# Interface edits in a minibinder against the methanesulfonate monooxygenase small subunit

Target sequence: MESPQTIEALIYKSCLILDDKDFDGYLGLCDTAFHYSVSTYNPEIRKDMIWLEHDLEGMKTLFSNLSKHNSNYYPLSRRARIYVVEKLEDGLKTKVTSALQVFRTSLDGGVTELFAMGKMIDVVQMYDEGLKFLDRNIRLEARMLGFGFHIPF

Starting binder sequence: MEEFLKELAVKQYIDRGYAEEEEKEYYKEKMDKEFLDALKIVVEKGKNMPEKERKQIIQQIVFSYFYFKSEEYFSEILKFYF

Backbone model:
Amino acid sequence: MESPQTIEALIYKSCLILDDKDFDGYLGLCDTAFHYSVSTYNPEIRKDMIWLEHDLEGMKTLFSNLSKHNSNYYPLSRRARIYVVEKLEDGLKTKVTSALQVFRTSLDGGVTELFAMGKMIDVVQMYDEGLKFLDRNIRLEARMLGFGFHIPF
Amino acid sequence: MEEFLKELAVKQYIDRGYAEEEEKEYYKEKMDKEFLDALKIVVEKGKNMPEKERKQIIQQIVFSYFYFKSEEYFSEILKFYF
């Protein structure tokens, strides 16, 4: 199975296929040990707090549930910009820090608004078939979540 | 049942490092009926699901209540999982 050969191609493809609700395509970009989390910083305790986290099996279950329990969720449009790419000490993994903006359009089509903003922190590794995600952490800037937050960013 | 739910919720918050053991009674004192009713639904409807998944749902309810200080998300959380 082929996967993107460059960091930029991997990151931007992941956003596009999530916008298109191609969840099988997204899972195909993920390593079997993939871990996903959404966190926010709590300044009162000076600690990142995890709202949501999944391993690969949990992601499969999450995507299965989206069509059953959230069939009319708003279209999302993701904009990512890569800020930092750094090879990790093992020489195999690469950490990618991107700015992330997620826009939501109402189901009546009348309003598009900023739904979420933060950093997207990915750990990726090259394989024979291309780059794959080992980890994705969405670090949100806001303390408050809106409805529909179970959809992966 | 009520004391069980209170202990379940506050233990998870402390185990995650989001509160200290000394704060246990403070958090338990703030748990209202709507919060406890939401937890009861998770325990009852989630009895056959893996413990890891059930803990994730409890965390989302606890997080919403104590960090976001809101009960408006309970319905969406429960609808998504049940």
């Amino acid at each position: 199975m082929e996967s993107p050969q460059t960091i930029e191609a991997l990151i931007y493809k992941s956003c596009l296929i999530l916008d298109d609700k191609d969840f099988d395509g997204y899972l195909g970009l993920c390593d079997t040990a993939f871990h996903y989390s959404v966190s926010t910083y709590n300044p009162e305790i000076r600690k990142d707090m995890i709202w949501l986290e999944h391993d690969l099996e949990g992601m499969k279950t999450l995507f299965s549930n989206l069509s059953k329990h959230n069939s009319n969720y708003y279209p999302l449009s993701r904009r990512a910009r890569i800020y930092v790419v750094e090879k990790l000490e093992d020489g195999l993994k690469t950490k990618v820090t991107s700015a992330l903006q997620v826009f939501r359009t109402s189901l009546d089509g009348g309003v598009t608004e900023l739904f979420a903003m933060g950093k997207m922190i990915d750990v990726v590794q090259m394989y024979d078939e291309g780059l794959k995600f080992l980890d994705r952490n969405i670090r949100l800037e806001a303390r408050m979540l809106g409805f529909g937050f179970h959809i992966p960013f | 049942m009520e004391e069980f739910l209170k202990e379940l919720a506050v233990k998870q918050y402390i185990d995650r490092g989001y509160a200290e053991e000394e704060e246990k009674e403070y958090y338990k004192e703030k748990m209202d009926k709507e919060f406890l009713d939401a937890l009861k639904i998770v325990v009852e409807k989630g009895k056959n699901m893996p413990e890891k998944e059930r803990k994730q749902i409890i965390q989302q309810i606890v997080f919403s209540y104590f960090y976001f200080k809101s009960e408006e998300y309970f319905s969406e959380i429960l609808k998504f999982y049940f």

The target was the small subunit of a bacterial methanesulfonate monooxygenase. Its site comprised strands carrying Thr40, Asn42 and Lys47 to Asp55, loop residues between Arg143 and His150, and a helical patch including Leu62 and Leu66. The 82-residue binder met the strands with helices 1 and 4, while helix 5 reached the loop and the helical patch.

All structures and binding outcomes described here were computed, not measured. Each trial edited the best design so far, called the template.

## Trial 1: Glu53→Asn, Gln60→Tyr and Tyr81→Met

Binder Glu53 grazed target Thr61, Gln60 lay against target Trp51 and hydrogen-bonded to His150, and binder Tyr81 rested on that same histidine. Following these edits, the binder was predicted to bind more weakly. It could not be placed reliably. Disturbing both contacts with the histidine may have contributed, although the edits were not separated.

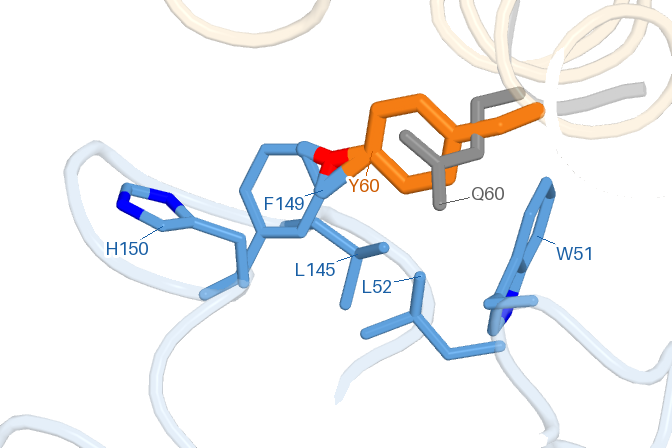
Gln60→Tyr, with the old side chain in gray, the new one in orange, and target residues including Trp51 and His150 in blue. Only one of the repeated predictions is pictured each time, with dashes for its possible hydrogen bonds; a bond that most other predictions lack is treated as absent in the text.

## Trial 2: Arg16→Trp

Arg16, in binder helix 1, formed a salt bridge with target Glu53. The variant was expected to bind far more weakly than the template. No dependable complex emerged. Tryptophan is bulky and uncharged, so the loss of the charge pair, a poor fit, or both probably explained the result.

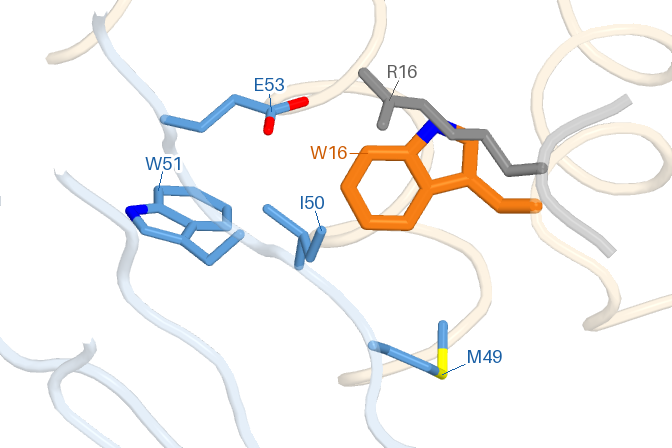
Arg16→Trp superimposed on the template pose, near target Trp51 and Glu53.

## Trial 3: Tyr67→Ala and Tyr73→Lys

Tyr67, in binder helix 4, touched target Thr40, Asn42, Met49 and Arg143 and hydrogen-bonded to the Tyr41 backbone. Tyr73, in helix 5, contacted target Met144 and Phe147. Edited in this way, the binder was predicted to bind more strongly, and it became the template.

Ala67 retained only the contact with target Met49. Lys73 hydrogen-bonded to the backbone of target Leu145 and lay along Gly146 and Phe149. A small residue at 67 may have let the helix settle against the strands, but either edit could have produced the gain.

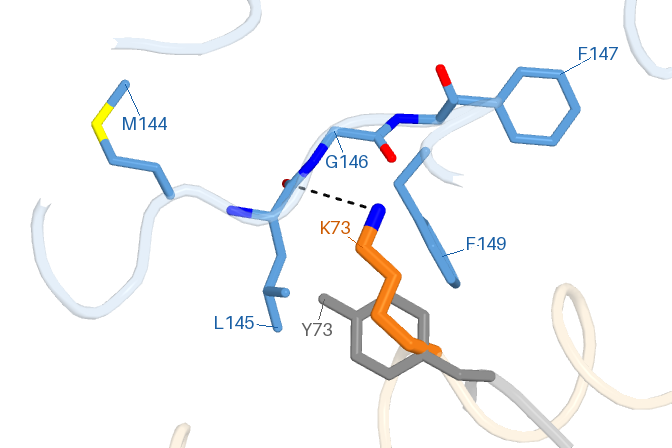
Tyr73→Lys beside target Met144, Leu145, Gly146, Phe147 and Phe149.

## Trial 4: Phe63→Met, Ser70→Ala and Glu76→Asp

Binder Phe63, in helix 4, covered target Thr40, Met49, Ile50 and Trp51, whereas binder Ser70, in a loop, had no consistent partner. Glu76, in helix 5, lay against target Phe147 and Phe149 and hydrogen-bonded to the Gly148 backbone. With these edits introduced, the computed verdict was severe impairment of binding. The variant's position was uncertain. Aspartate, one carbon shorter than glutamate, may have failed to reach the target loop.

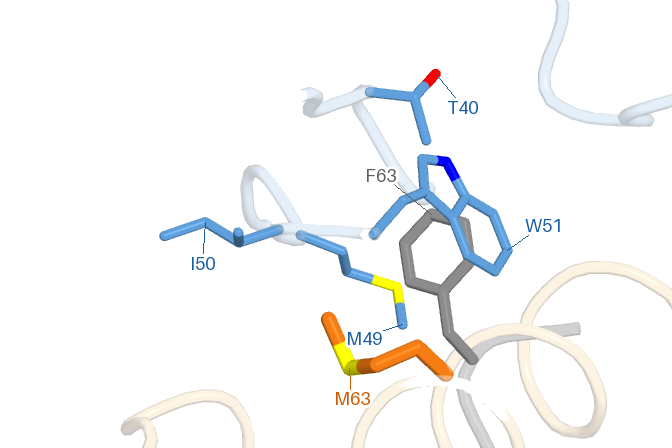
Phe63→Met facing target Thr40, Met49, Ile50 and Trp51.

## Trial 5: Tyr13→Lys and Glu76→Lys

Binder Tyr13, in helix 1, rested on target Met49, and binder Glu76 engaged target Phe147 to Phe149. According to the prediction, the pair of edits strongly disfavored complex formation. No credible binding arrangement was found. Both edits put positive charge beside nonpolar target side chains, a plausible mismatch at either position.

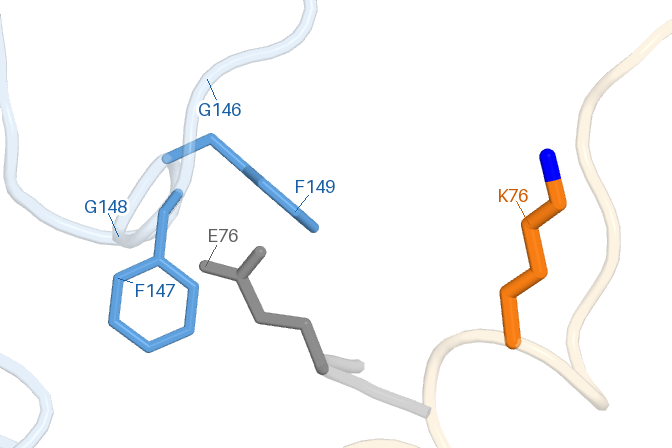
Glu76→Lys overlaid on the template pose, beside target Gly146 to Phe149.

## Trial 6: Tyr81→Ile

Tyr81, near the binder's C-terminus, leaned on target His150. Following this single edit, modelled binding was much weaker. The binder had no well-defined placement. A flat aromatic ring may have suited the histidine better than an aliphatic chain did, a reading also consistent with the methionine variant in trial 1.

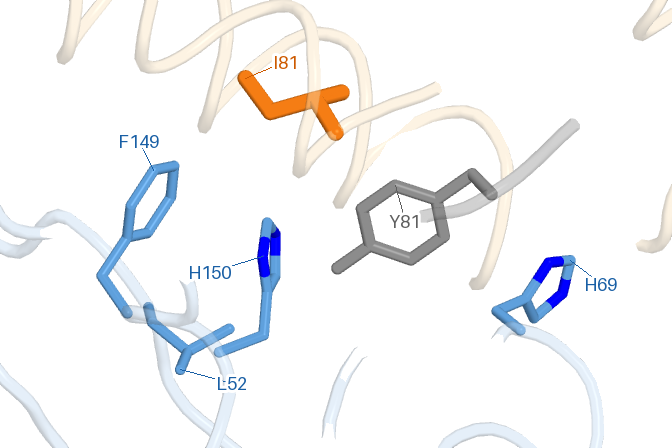
Tyr81→Ile superimposed on the template pose, near target His69, Phe149 and His150.

## Trial 7: Tyr13→Trp, Lys69→Asn and Phe80→His

Binder Tyr13 touched target Met49, and Lys69, in a binder loop, formed a salt bridge with target Glu44. Binder Phe80 sat against target Leu62, Leu66 and His150, with a backbone hydrogen bond to His69. The variant was expected to bind far less tightly than the template.

Its contacts could not be assigned. Crowding at 13, a lost charge pair at 69 and a more polar ring against the target leucines were all possible causes.

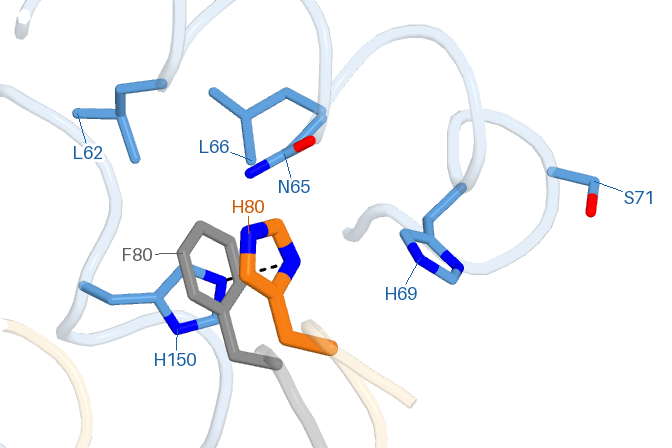
Phe80→His among target Leu62, Leu66, His69 and His150.

## Trial 8: Phe66→Val and Glu76→Arg

Binder Phe66, in helix 4, only brushed target Asn42, while binder Glu76 lay along target Phe147 to Phe149. With these replacements, the binder was predicted to bind much less strongly. The complex was poorly defined. Arginine reversed the charge and added length at 76, and valine is a weaker helix former, so either edit could have been costly.

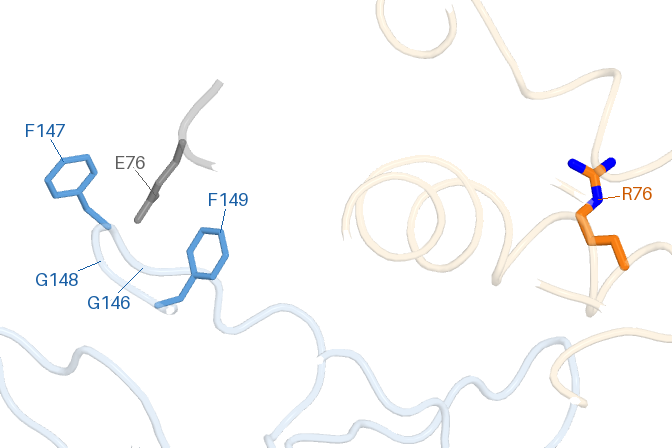
Glu76→Arg overlaid on the template pose, next to target Phe147, Gly148 and Phe149.

## Trial 9: Tyr18→Ile and Lys69→Phe

Tyr18, in a binder loop, contacted target Ile45 and Met49 and hydrogen-bonded to the Ile50 backbone. Binder Lys69 paired with target Glu44. When both edits were introduced, the predicted effect on binding was a large impairment. No trustworthy geometry resulted. Neither nonpolar replacement could supply its predecessor's polar side-chain interactions, which probably mattered.

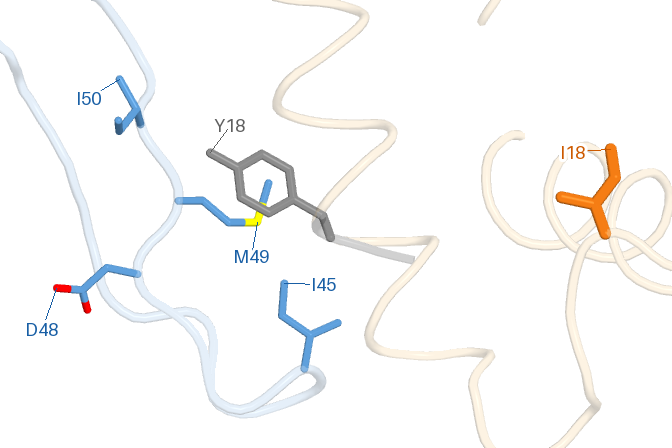
Tyr18→Ile superimposed on the template pose, near target Ile45, Met49 and Ile50.

## Trial 10: Gln56→Asn, Phe63→Val and Lys73→Phe

Binder Gln56, in helix 4, touched target Leu52 and hydrogen-bonded to the Glu53 backbone. Binder Phe63 covered target Thr40 and Met49 to Trp51, and binder Lys73 engaged target Leu145, Gly146 and Phe149. In the model, these edits favored complex formation, and all three were carried forward.

Asn56 kept the backbone hydrogen bond, Val63 contacted target Met49 and Trp51, and Phe73 lay on target Met144 and Gly146. Binder Gln60 also gained contact with target Leu52. Smaller side chains may have seated helix 4 better, although no edit could be credited alone.

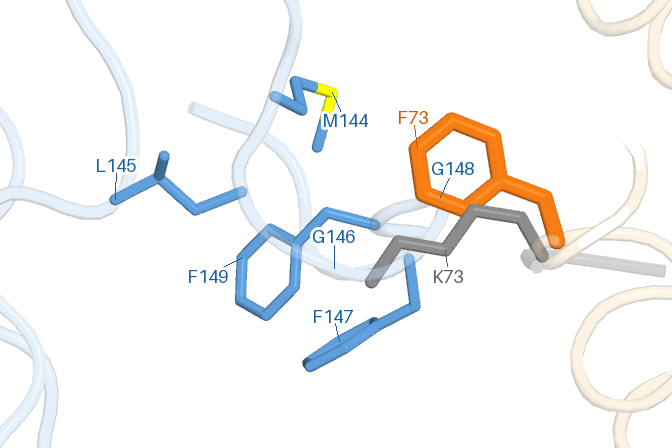
Lys73→Phe along the target loop from Met144 to Phe149.

## Trial 11: Ser64→Arg

Ser64, in binder helix 4, hydrogen-bonded to target Trp51. Following the edit, predicted binding was weaker, and serine was retained.

Arg64 touched target Trp51, Met144 and Leu145 and hydrogen-bonded to the Leu145 backbone, while binder Asn56 reached target Leu52. However, binder Gln60 lost its packing against target Trp51 and its hydrogen bond to His150, and the salt bridge to target Glu44 disappeared. The long side chain apparently gained contacts at the expense of existing ones.

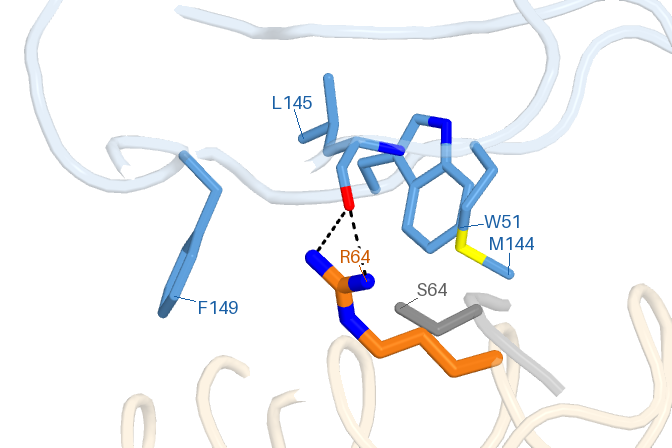
Ser64→Arg near target Trp51, Met144, Leu145 and Phe149.

## Trial 12: Val63→Thr

Binder Val63 sat against target Met49 and Trp51. The threonine variant was expected to bind more tightly than the template, and replaced it.

Thr63 kept both contacts, added target Ile50 and hydrogen-bonded to its backbone. Binder Phe66 and Ala67 engaged target Asn42, and binder Phe68 reached target Leu140, although binder Phe73 left target Met144. Threonine resembles valine in shape but carries a hydroxyl, which probably satisfied a backbone group on the strand without adding bulk.

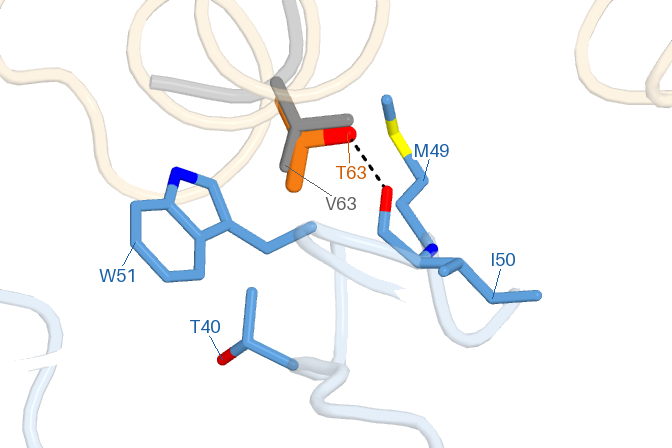
Val63→Thr against target Thr40, Met49, Ile50 and Trp51.

## Trial 13: Tyr13→Phe and Val62→Ile

Binder Tyr13 rested on target Met49, whereas Val62, in helix 4, made no lasting target contact. So edited, the binder was computed to bind more strongly, and both edits entered the template.

Phe13 stayed on target Met49, which Ile62 now grazed. Binder Glu72 gained a salt bridge with target Arg143, while binder Phe68 and Phe73 lost contact with target Leu145, and Phe73 also with target Gly146. A more nonpolar setting for the methionine may have helped, but the contacts offered no clear explanation.

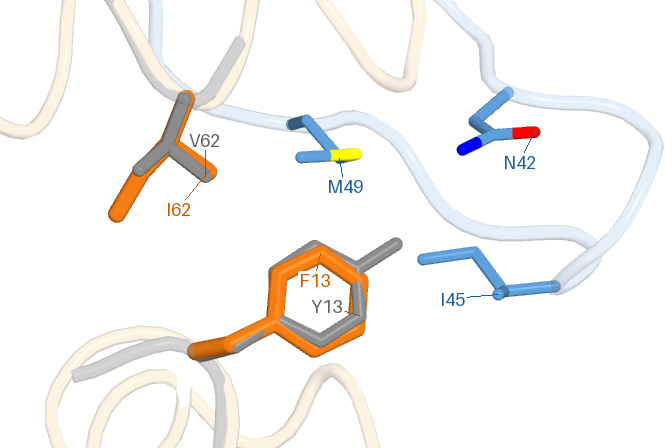
Tyr13→Phe and Val62→Ile near target Asn42, Ile45 and Met49.

## Trial 14: Gln59→His

Gln59, in binder helix 4, lay against target Ile50 and hydrogen-bonded to its backbone. With histidine introduced, the modelled verdict was impaired binding.

His59 only skimmed target Ile50. Binder Phe73 regained target Leu145, but binder Asn56 and Glu72 lost their respective links to target Glu53 and Arg143. The shorter, stiffer side chain probably could not reach the backbone as the glutamine amide had.

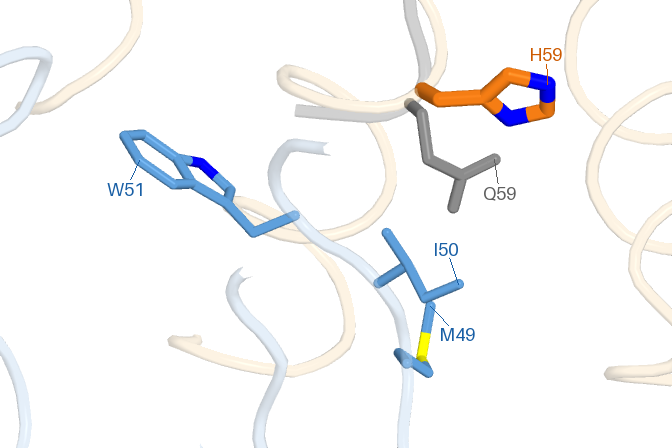
Gln59→His beside target Met49, Ile50 and Trp51.

## Trial 15: Ser70→Thr and Glu76→Pro

In this template, binder Ser70 hydrogen-bonded to target Arg143, and binder Glu76 contacted target Phe147 and Phe149. The edits were predicted to disfavor complex formation heavily. No reliable interface was obtained. Proline lacks a backbone amide hydrogen and may have distorted helix 5, though a contribution from Thr70 could not be excluded.

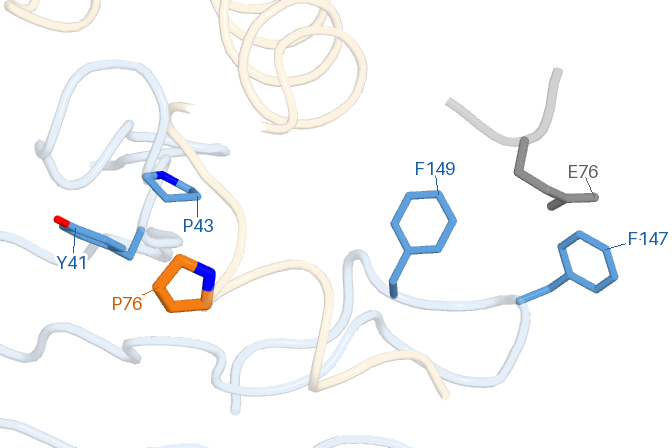
Glu76→Pro overlaid on the template pose, near target Tyr41, Pro43, Phe147 and Phe149.

## Trial 16: Ala67→Gln and Glu72→Gln

Binder Ala67 touched target Asn42 and Met49, and Glu72, in a binder loop, paired with target Arg143. The variant was expected to bind far more weakly than the template.

Gln67 hydrogen-bonded to target Thr40, Asn42 and the Tyr41 backbone, and binder Phe73 reached target Phe147. Yet Gln72 lost the salt bridge and merely brushed target Gly146. Binder Phe13 and Thr63 left target Met49, and binder Phe68 left target Leu140. The new hydrogen bonds apparently did not compensate for the lost packing and charge pair.

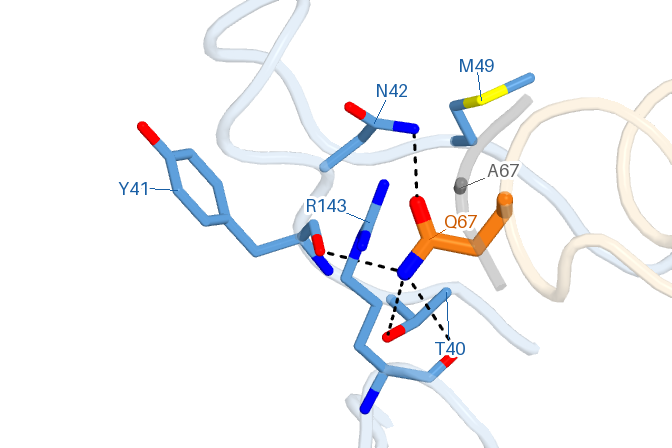
Ala67→Gln among target Thr40, Tyr41, Asn42, Met49 and Arg143.

## The final design and what the target wanted

The best design came from trial 13 and carried Tyr13→Phe, Gln56→Asn, Val62→Ile, Phe63→Thr, Tyr67→Ala and Tyr73→Phe. Its predicted binding was far better than that of the starting design, and its interface was modelled with confidence.

Final binder sequence: MEEFLKELAVKQFIDRGYAEEEEKEYYKEKMDKEFLDALKIVVEKGKNMPEKERKNIIQQIITSYFAFKSEEFFSEILKFYF

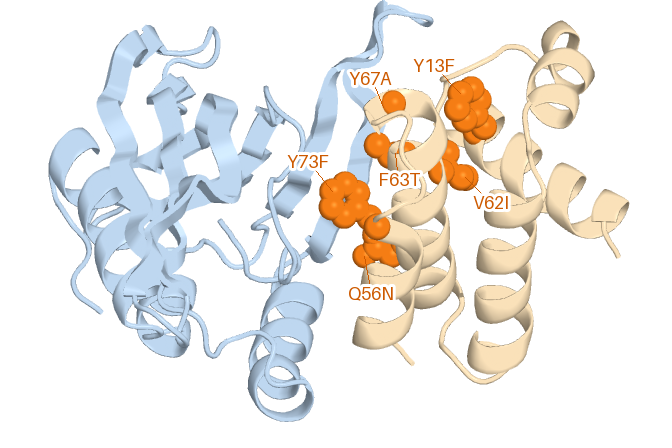
The final complex, with the target in pale blue, the binder in pale orange and the side chains that differ from the start as orange spheres.

The predictions favored a binder that covered target Met49 and Trp51 while hydrogen-bonding to the neighboring strand backbone. Binder Phe13, Tyr18, Gln60, Thr63 and Phe68 supplied much of that cover, and Tyr18, Asn56, Gln59 and Thr63 bonded to the backbone. Single edits supported glutamine at 59 and small hydroxyl-bearing residues at 63 and 64. Alanine at 67 and phenylalanine at 13 and 73 were favored only in combination with other edits.

Around this center, the favored design placed aromatic Phe80 against the target's helical leucines and Tyr81 against target His150. It paired binder Arg16, Lys52, Lys69 and Glu72 with target Glu53, Asp55, Glu44 and Arg143, respectively, although only Arg16 among these was tested alone.

The predictions argued against losing the charge at binder position 16 or the ring at 81, and against long side chains at 64 and probably 67, even when they added contacts. They also favored keeping binder Glu76 against target Phe147 and Phe149: every variant that replaced it fared far worse, though each carried other edits as well.